User: The target is the NadR/Ttd14 AAA domain-containing protein from Gammaproteobacteria.
Target sequence: MTLEERNRMSIVIISGGPGAGKTTLLNALAERGYATYPEIPRQLIEQESLKQDGILPWHDLLAFAELCYDAMLVQKQSAQSASMAFLDRAIPDICAYLLGAELAVPAKYWSASSGYHPQVLMCQPSAITYQQDEVRPYTLEEAVHIHHGLVKAYSGLGYQCIDVPMASIEQRVAFVLTALSVAG
Starting binder, a 67-residue minibinder: MKFLNFRSKFAYLAMLAFALDGDPELFFELAGAARTMSDEEFFEEAHEVLNDRFDPEYRERRRRERQ

Here is the predicted structure of the unmutated complex.
Amino acid sequence: MTLEERNRMSIVIISGGPGAGKTTLLNALAERGYATYPEIPRQLIEQESLKQDGILPWHDLLAFAELCYDAMLVQKQSAQSASMAFLDRAIPDICAYLLGAELAVPAKYWSASSGYHPQVLMCQPSAITYQQDEVRPYTLEEAVHIHHGLVKAYSGLGYQCIDVPMASIEQRVAFVLTALSVAG
Amino acid sequence: MKFLNFRSKFAYLAMLAFALDGDPELFFELAGAARTMSDEEFFEEAHEVLNDRFDPEYRERRRRERQ
Repeated sequence: MTLEERNRMSIVIISGGPGAGKTTLLNALAERGYATYPEIPRQLIEQESLKQDGILPWHDLLAFAELCYDAMLVQKQSAQSASMAFLDRAIPDICAYLLGAELAVPAKYWSASSGYHPQVLMCQPSAITYQQDEVRPYTLEEAVHIHHGLVKAYSGLGYQCIDVPMASIEQRVAFVLTALSVAG
Repeated sequence: MKFLNFRSKFAYLAMLAFALDGDPELFFELAGAARTMSDEEFFEEAHEVLNDRFDPEYRERRRRERQ
């Protein structure tokens, strides 16, 4: 196995239900010098909002998902140039969300869901993540439901879902790097 | 309204969670609204809230339309 082939297997997905501290973890990894890639939907909303006829989720959510798919394909290719890269969601996330919305998943999305690191990091939603005075219990339950849909989709694709513990950001980073055998 | 790709407000909201991952407070606000509104009311509310939040010219166009 060449170093280049091994590097393709080092594209690590970070996923999890909404509000699960995923961005904080990614920022901490970036501060430590790891290659990280930002959330595609936010970038596209910002770019498309500046266009007169932009494709936005509240105008055409399925067309917006297709834009995200296209951007994630490019991101996957770009990430192959790093020795290890961390992605803020990936193509399998689109599949999971479409399934949760009771919509058909295009075959090409399933086909493109391979080729990432076999272990995916799952940030679990919790009351700590939502700040206690602002979060009501039923909104947490919705985040947990979405989280379970993500775990089901990734597991069904053959990925090993690694739960990132509820801990300080330093402990979460250490856990991630140990689980992936990077510090060894 | 033009949200006919989805069979209900909840199916739309489930997929919208993907798009709003970077703004979880906004997603949870809309999830709360969906529990109390009809499908038609929710789609209009979501359109207004999301455009007001993300379209820098939206408020300007709405202001002109009201004059």
Poses and outcomes alike are computed: a model's rating of the interface stands in for binding, and nothing here has been measured. The first variant carries two replacements, F18Y in the binder's first helix and D55W in a loop near its C-terminus. How does it compare with the start?

Advisor: It scores far below the start, which remains the best design so far. In the starting pose, the binder's F18 sits among the target's P41, C68, I94 and Y97, a mostly greasy pocket, while D55 has no steady partner. The model can't place the variant with any confidence, so its new contacts can't be read. One plausible reason is that tyrosine brings a polar hydroxyl into a pocket that suits plain phenylalanine, but D55W changes too, and the two aren't separated.

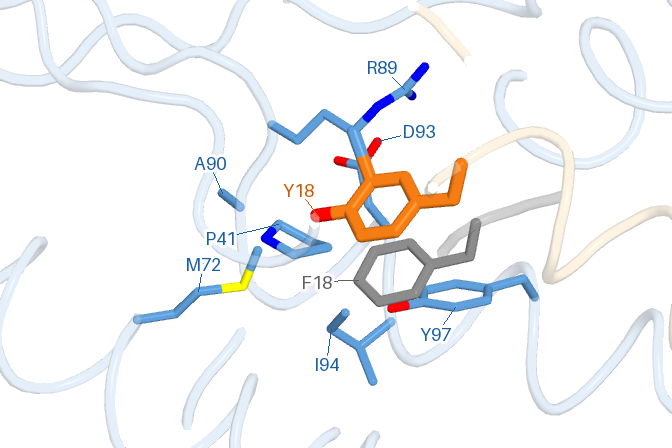
Close-up of F18Y, with the old side chain in gray, the new one in orange and target residues in blue, including P41, I94 and Y97. Only one of the repeated predictions is pictured each time, with dashes for its possible hydrogen bonds; only those that persist from model to model count as bonds in the text.

User: Next, L4Q in the N-terminal loop and H47F in the third helix, both on the starting design. What happens?

Advisor: This variant outperforms the start in silico and becomes the best design so far, so Q4 and F47 are carried forward. H47 had no steady contact with the target; F47 now lies against the target's W58 and H59. Position 4 touches nothing steadily before or after. Elsewhere, F6 also reaches the target's L62, and Y12 hydrogen-bonds to the backbone of P57. The likeliest reason for the gain is the new aromatic contact at W58, though L4Q can't be ruled out as a contributor.

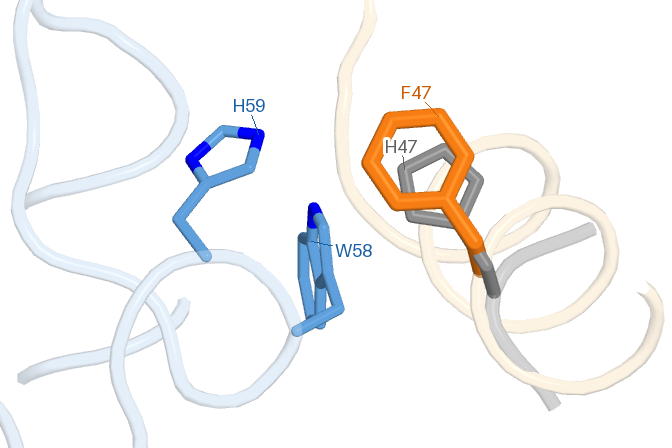
Close-up of H47F beside the target's W58 and H59.

User: On that design, what do F18Y and E25K do together? E25 is near the start of the second helix.

Advisor: Predicted affinity is far lower, and the best design so far stays as it was. F18 still fills its pocket beside the target's P41, C68, M72, I94 and Y97, and E25 only brushes R136. Again no trustworthy pose emerges for the variant. The added hydroxyl at position 18 remains a reasonable suspect, since F18Y now appears in two poor variants with different partners. Still, E25K puts a positive charge near the target's R136, so the blame may be shared.

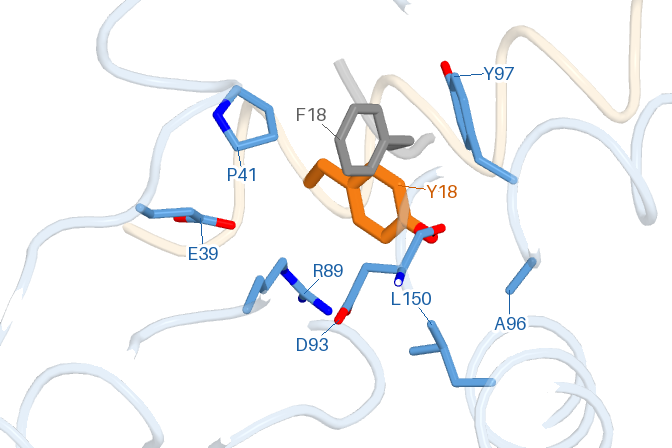
Close-up of F18Y, with target residues including P41, R89 and Y97.

User: Now A11G in the first helix, paired with F47E in the third. Is that expected to help or hurt?

Advisor: It is expected to hurt, and by a large margin; neither replacement is kept. A11 makes only a light touch on the target's A101, and G11 does the same. The visible change is at position 47, where F47 rests on W58 and H59 but E47 finds no steady partner. A charged carboxylate is probably a poor substitute for an aromatic ring beside W58. Glycine can also loosen a helix, so A11G isn't cleared.

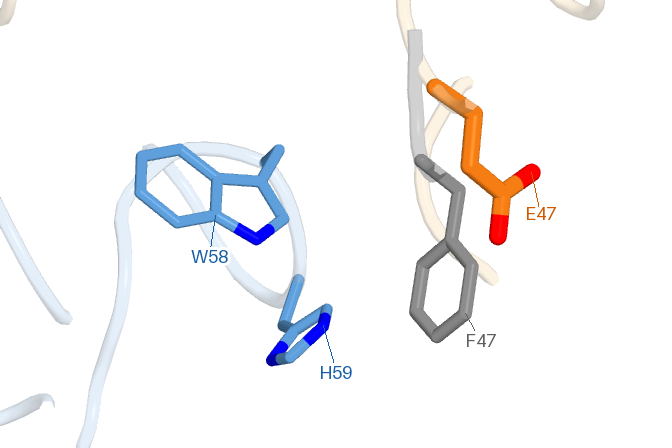
Close-up of F47E, with the target's W58 and H59.

User: How about two larger hydrophobic side chains being exchanged: F6M in the N-terminal loop and F54W in the third helix?

Advisor: The pair scores far below the best design so far, which is unchanged. F6 spans the target's L61, L62 and L103, whereas M6 keeps only L61. F54 sits against I45 and W58, and its backbone hydrogen-bonds to S49; W54 keeps both neighbors and adds E46, but that hydrogen bond is gone. Y12 and M15 lose contacts too, while F10, A17 and F18 gain some. The loss of F6's reach across the leucines may matter, but the contacts don't show which replacement weighs more.

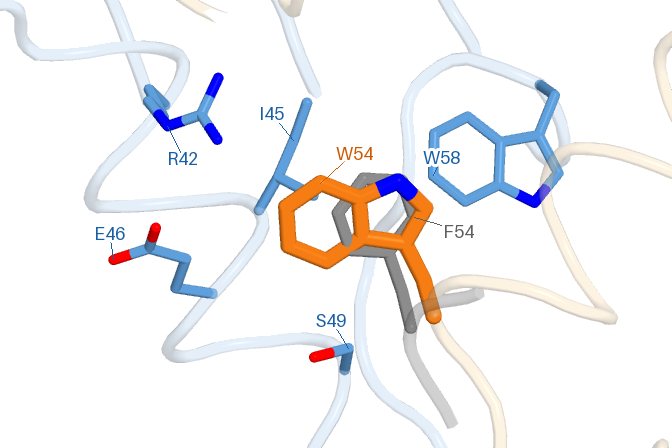
Close-up of F54W, with target residues including I45, S49 and W58.

User: And M15D in the first helix with F54L in the third?

Advisor: This one underperforms badly in silico, and the best design so far holds. M15 lies against the target's L61, Y97 and L98, and F54 against I45 and W58. The variant has no pose reliable enough to show what replaces those contacts. Putting a negative charge among hydrophobic neighbors at position 15 is a likely cause, but F54L also removes an aromatic ring, so the damage can't be assigned to one replacement.

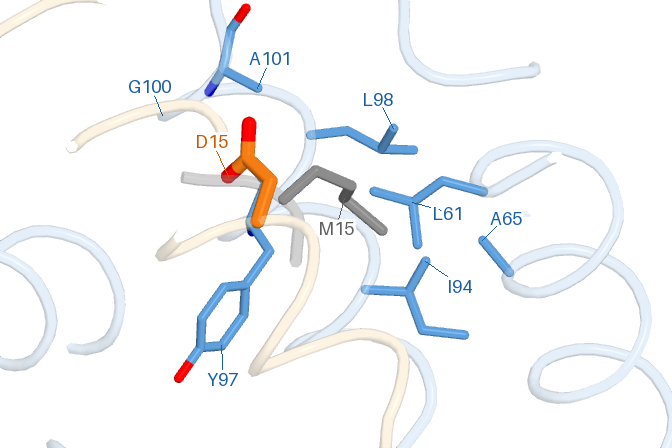
Close-up of M15D, with the variant laid onto the earlier design's pose and target residues including L61, Y97 and L98.

User: What if position 15 becomes leucine instead, M15L, along with L20M at the end of the same helix?

Advisor: The score is essentially level with the best design so far, so the replacements aren't adopted. L15 keeps the same three neighbors, L61, Y97 and L98. L20 only grazes the target's I45; M20 grazes I45, P57 and W58. Since both changes trade one hydrophobic side chain for another of similar size, a flat result makes sense.

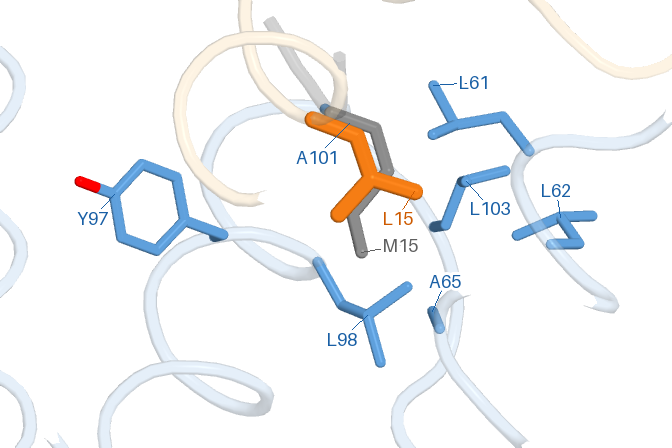
Close-up of M15L, with target residues including L61, Y97 and L98.

User: Two more in the first helix: F10R and A14S. Where does that variant land?

Advisor: It scores above the best design so far and takes its place, so R10 and S14 are carried forward. F10 had no steady contact; R10 forms a salt bridge with the target's E142 and also lies against H145. A14 rested on A101, while the side chain of S14 hydrogen-bonds to the backbone of Y97 and touches G100 and A101. F6 gives up L62 and L103, and Y12 loses its hydrogen bond to P57. The new polar contacts probably outweigh those losses, though the variant can't say how much each replacement gives.

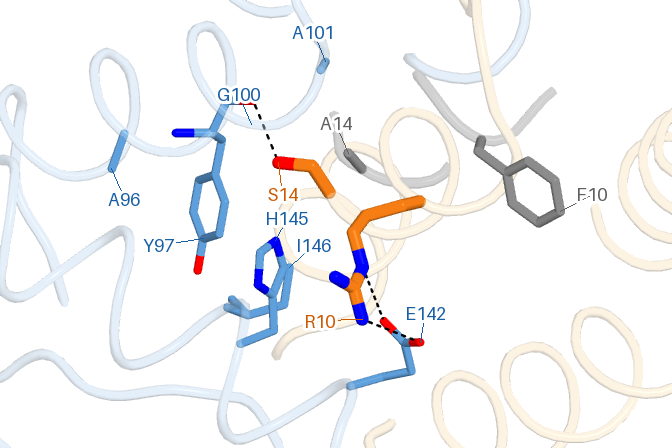
Close-up of A14S and F10R, with target residues including Y97, A101, E142 and H145.

User: From there, A19G near the end of the first helix and G22S in the loop after it?

Advisor: Predicted affinity is lower, and both replacements are dropped. A19 sits against the target's P57 and W58; G19 has only faint contact with P41, R42 and I45. S22 brushes E39 and R42 much as G22 did. Away from the edits, N51 loses a hydrogen bond to W58, and R53 comes near R42, which carries the same charge. Losing the small alanine contact may contribute, but this pair alone can't show whether A19G or G22S is responsible.

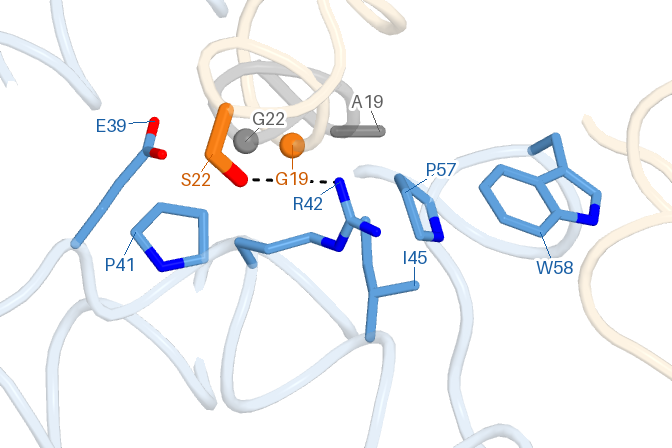
Close-up of A19G and G22S, with target residues including E39, R42, P57 and W58.

User: Then R7K in the N-terminal loop and G32E in the second helix?

Advisor: The model sees no real difference, so the best design so far remains. K7 keeps R7's contact with the target's E102, and the positive charge is preserved. G32 only skims Y138 and T139, while E32 lies against R136 and T139. That extra contact brings no predicted gain, and the contacts don't explain why.

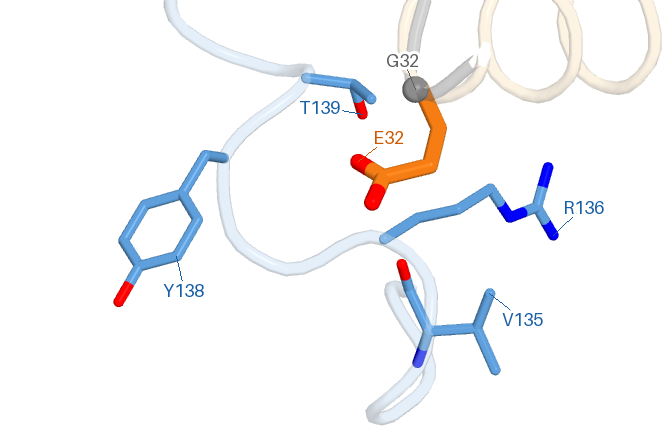
Close-up of G32E, with target residues including R136, Y138 and T139.

User: What about S14A in the first helix with E25L in the second?

Advisor: It ranks far below the best design so far, and S14 and E25 stay. A14 still touches the target's G100 and A101 but can't make the side-chain hydrogen bond to the backbone of Y97. L25 gains contact with Y130, where E25 had no steady partner. N51 also loses its hydrogen bond to W58. The missing hydrogen bond at position 14 is a sensible partial reason, but the drop is large and E25L may share in it.

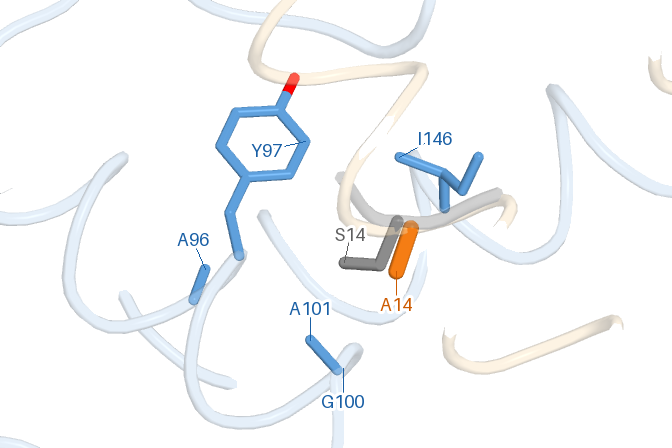
Close-up of S14A, with target residues including Y97, G100 and A101.

User: Next, F3R in the N-terminal loop together with A19G. Up or down?

Advisor: Up: the variant outperforms the best design so far and replaces it, carrying R3 and G19 forward. Neither position gains a strong contact. R3 skims the target's W58 and H59, and G19 trades its place against P57 and W58 for light touches on P41, R42, I45 and P57. The clearer change is next door, where Q4 now pairs backbone to backbone with W58 and lies against W58 and H59. That resettled loop may explain the gain. A19G was also in a weaker variant with G22S, so its effect seems to depend on its company.

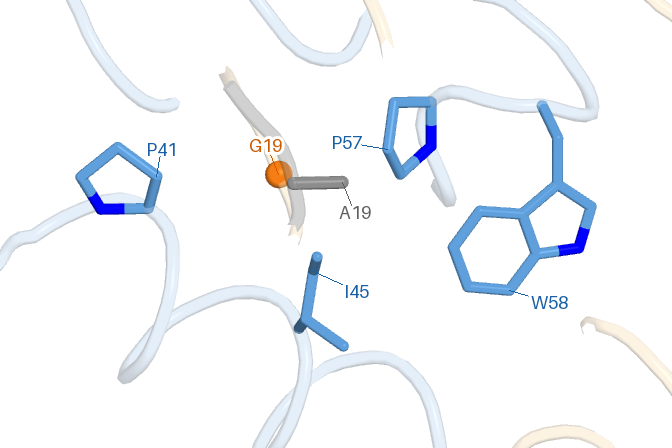
Close-up of A19G, with the target's P41, I45, P57 and W58.

User: Now Q4N in that loop and L50I in the third helix?

Advisor: This variant scores below the best design so far, so Q4 and L50 are retained. Q4 pairs with the backbones of W58 and H59, and its side chain hydrogen-bonds to the backbone of L61; N4 has no steady contact at all. I50 still rests on W58, as L50 did. K2 and F47 also lose contacts with the target. Asparagine has the same amide on a shorter side chain, which may not hold the loop in place, though L50I could add to the loss.

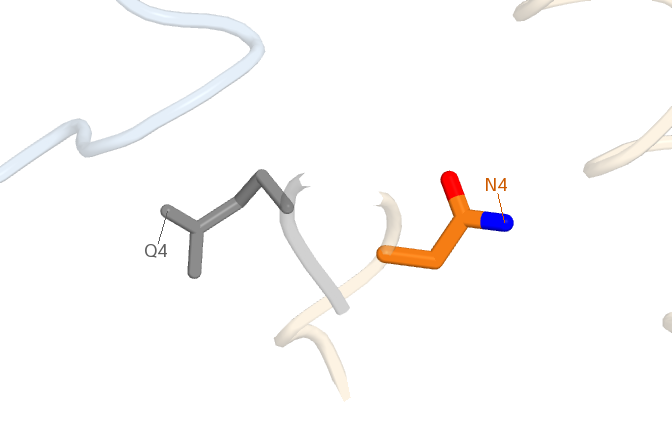
Close-up of Q4N, with the old binder laid onto the new pose and no target residue close enough to be drawn.

User: And K2L at the N-terminus with Y12I in the first helix?

Advisor: It is expected to hurt badly, and neither replacement is kept. K2 forms a salt bridge with the target's D60; L2 lies against W58 instead. Y12 touches W58 only lightly, and I12 has no steady contact. Q4 also loses its contacts with W58 and its backbone pairing with H59. Leucine has no charge to offer D60, a likely part of the problem, but Y12I can't be excluded.

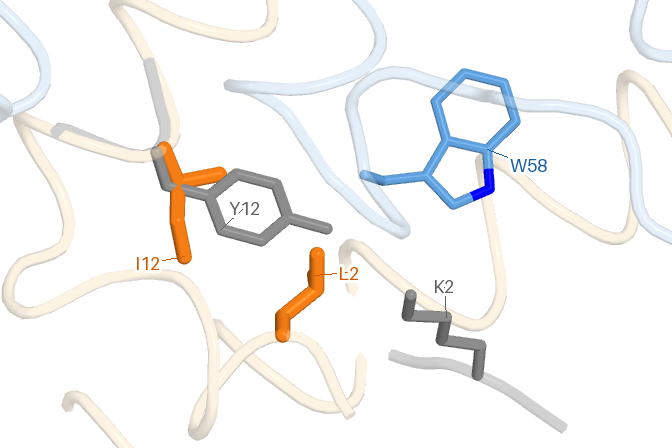
Close-up of K2L and Y12I, with the old binder laid onto the new pose beside the target's W58.

User: Position 18 again, this time F18S, with A31I in the second helix?

Advisor: The pair falls far below the best design so far. F18 touches seven target residues, P41, L61, F64, A65, C68, I94 and Y97; S18 keeps only P41 and Y97. I31 does better locally, adding Y138 and E142 to the T139 contact that A31 had. S8 and S14 both lose hydrogen bonds. A small polar side chain probably leaves the greasy pocket underfilled, and the extra contact from I31 doesn't make up for it.

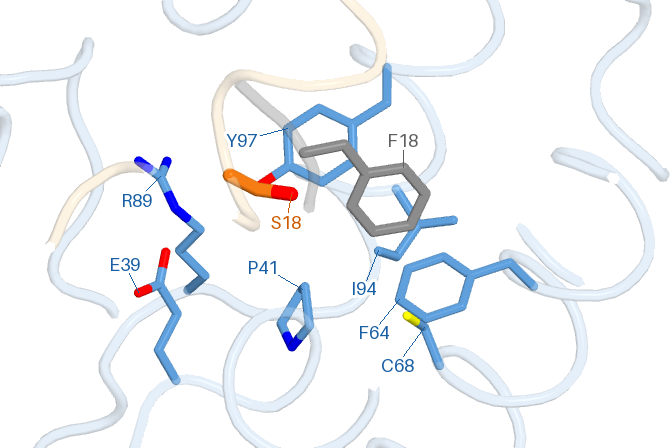
Close-up of F18S, with target residues including P41, F64, C68, I94 and Y97.

User: What does R10T in the first helix do alongside D55H in the loop?

Advisor: Predicted affinity is lower, though not drastically, so R10 and D55 stay. R10 bridges to the target's E142 and rests against H145, while T10 merely grazes G100 and H145. H55 adds only faint touches on S49, L56 and H59. R35 picks up salt bridges with E141 and E142, yet the score still drops. Threonine has no charge to answer E142, which fits the result, with D55H as a possible contributor.

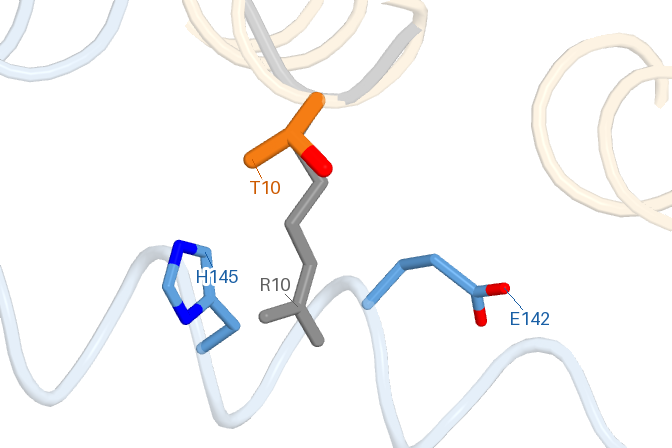
Close-up of R10T, with the target's E142 and H145.

User: And R35H in the second helix with L50Y in the third?

Advisor: It scores far below the best design so far, which therefore stands. The edited positions don't explain this: H35 keeps R35's contact with the target's Y138 and gains a hydrogen bond to E142, and Y50 still lies against W58. The losses are elsewhere, as K2 leaves D60, F28 leaves P18 and F47 leaves W58. The binder may have shifted, but the contacts can't say which replacement is behind it.

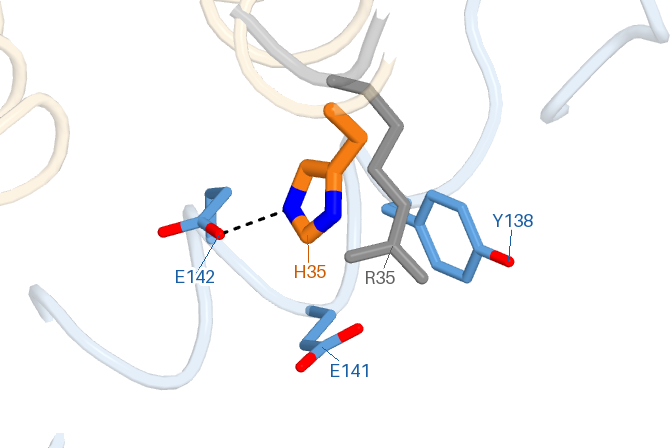
Close-up of R35H, with the target's Y138, E141 and E142.

User: Which design finishes as the best?

Advisor: The one with F3R, L4Q, F10R, A14S, A19G and H47F. It scores far above the start, with a confident predicted interface, though whether it really binds is unknown.
Final sequence: MKRQNFRSKRAYLSMLAFGLDGDPELFFELAGAARTMSDEEFFEEAFEVLNDRFDPEYRERRRRERQ

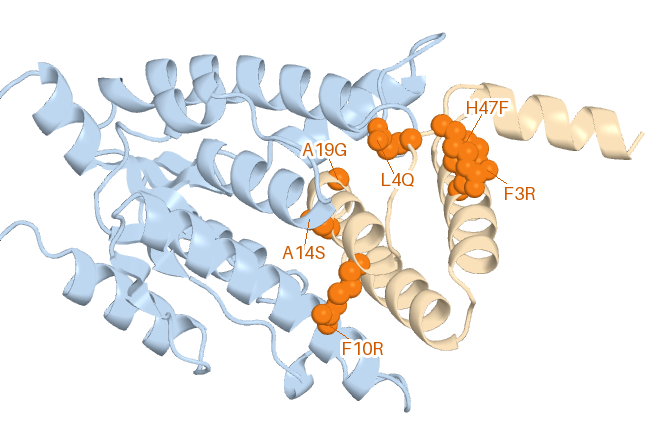
The whole final complex, with the target in pale blue, the binder in pale orange and the side chains that differ from the start as orange spheres.

User: So what does this target want from a binder?

Advisor: The predictions favor a hydrophobic core with polar contacts around it. At binder position 18, phenylalanine suits the pocket formed by the target's P41, F64, C68, I94 and Y97; tyrosine, tried twice, and serine both sit in much weaker variants. Position 15 wants an uncharged hydrophobic side chain near L61 and Y97: leucine matches methionine, while the variant with aspartate fails. Around W58, an aromatic at 47 is favored over glutamate, and F54 is best left alone, since its tryptophan and leucine variants both drop.

At the edges, matching charge and hydrogen bonding appear to pay: lysine at 2 for D60, glutamine at 4 for the loop from W58 to L61, arginine at 10 for E142, and serine at 14 for the backbone of Y97. Glycine at 19 is acceptable alongside R3, but not alongside S22.

Avoid placing charge or extra polarity in the greasy pocket, and don't count on added contact alone, because G32E, E25L and A31I all gain some without a better score. Most of these lessons come from paired replacements, so they are leads to test one at a time.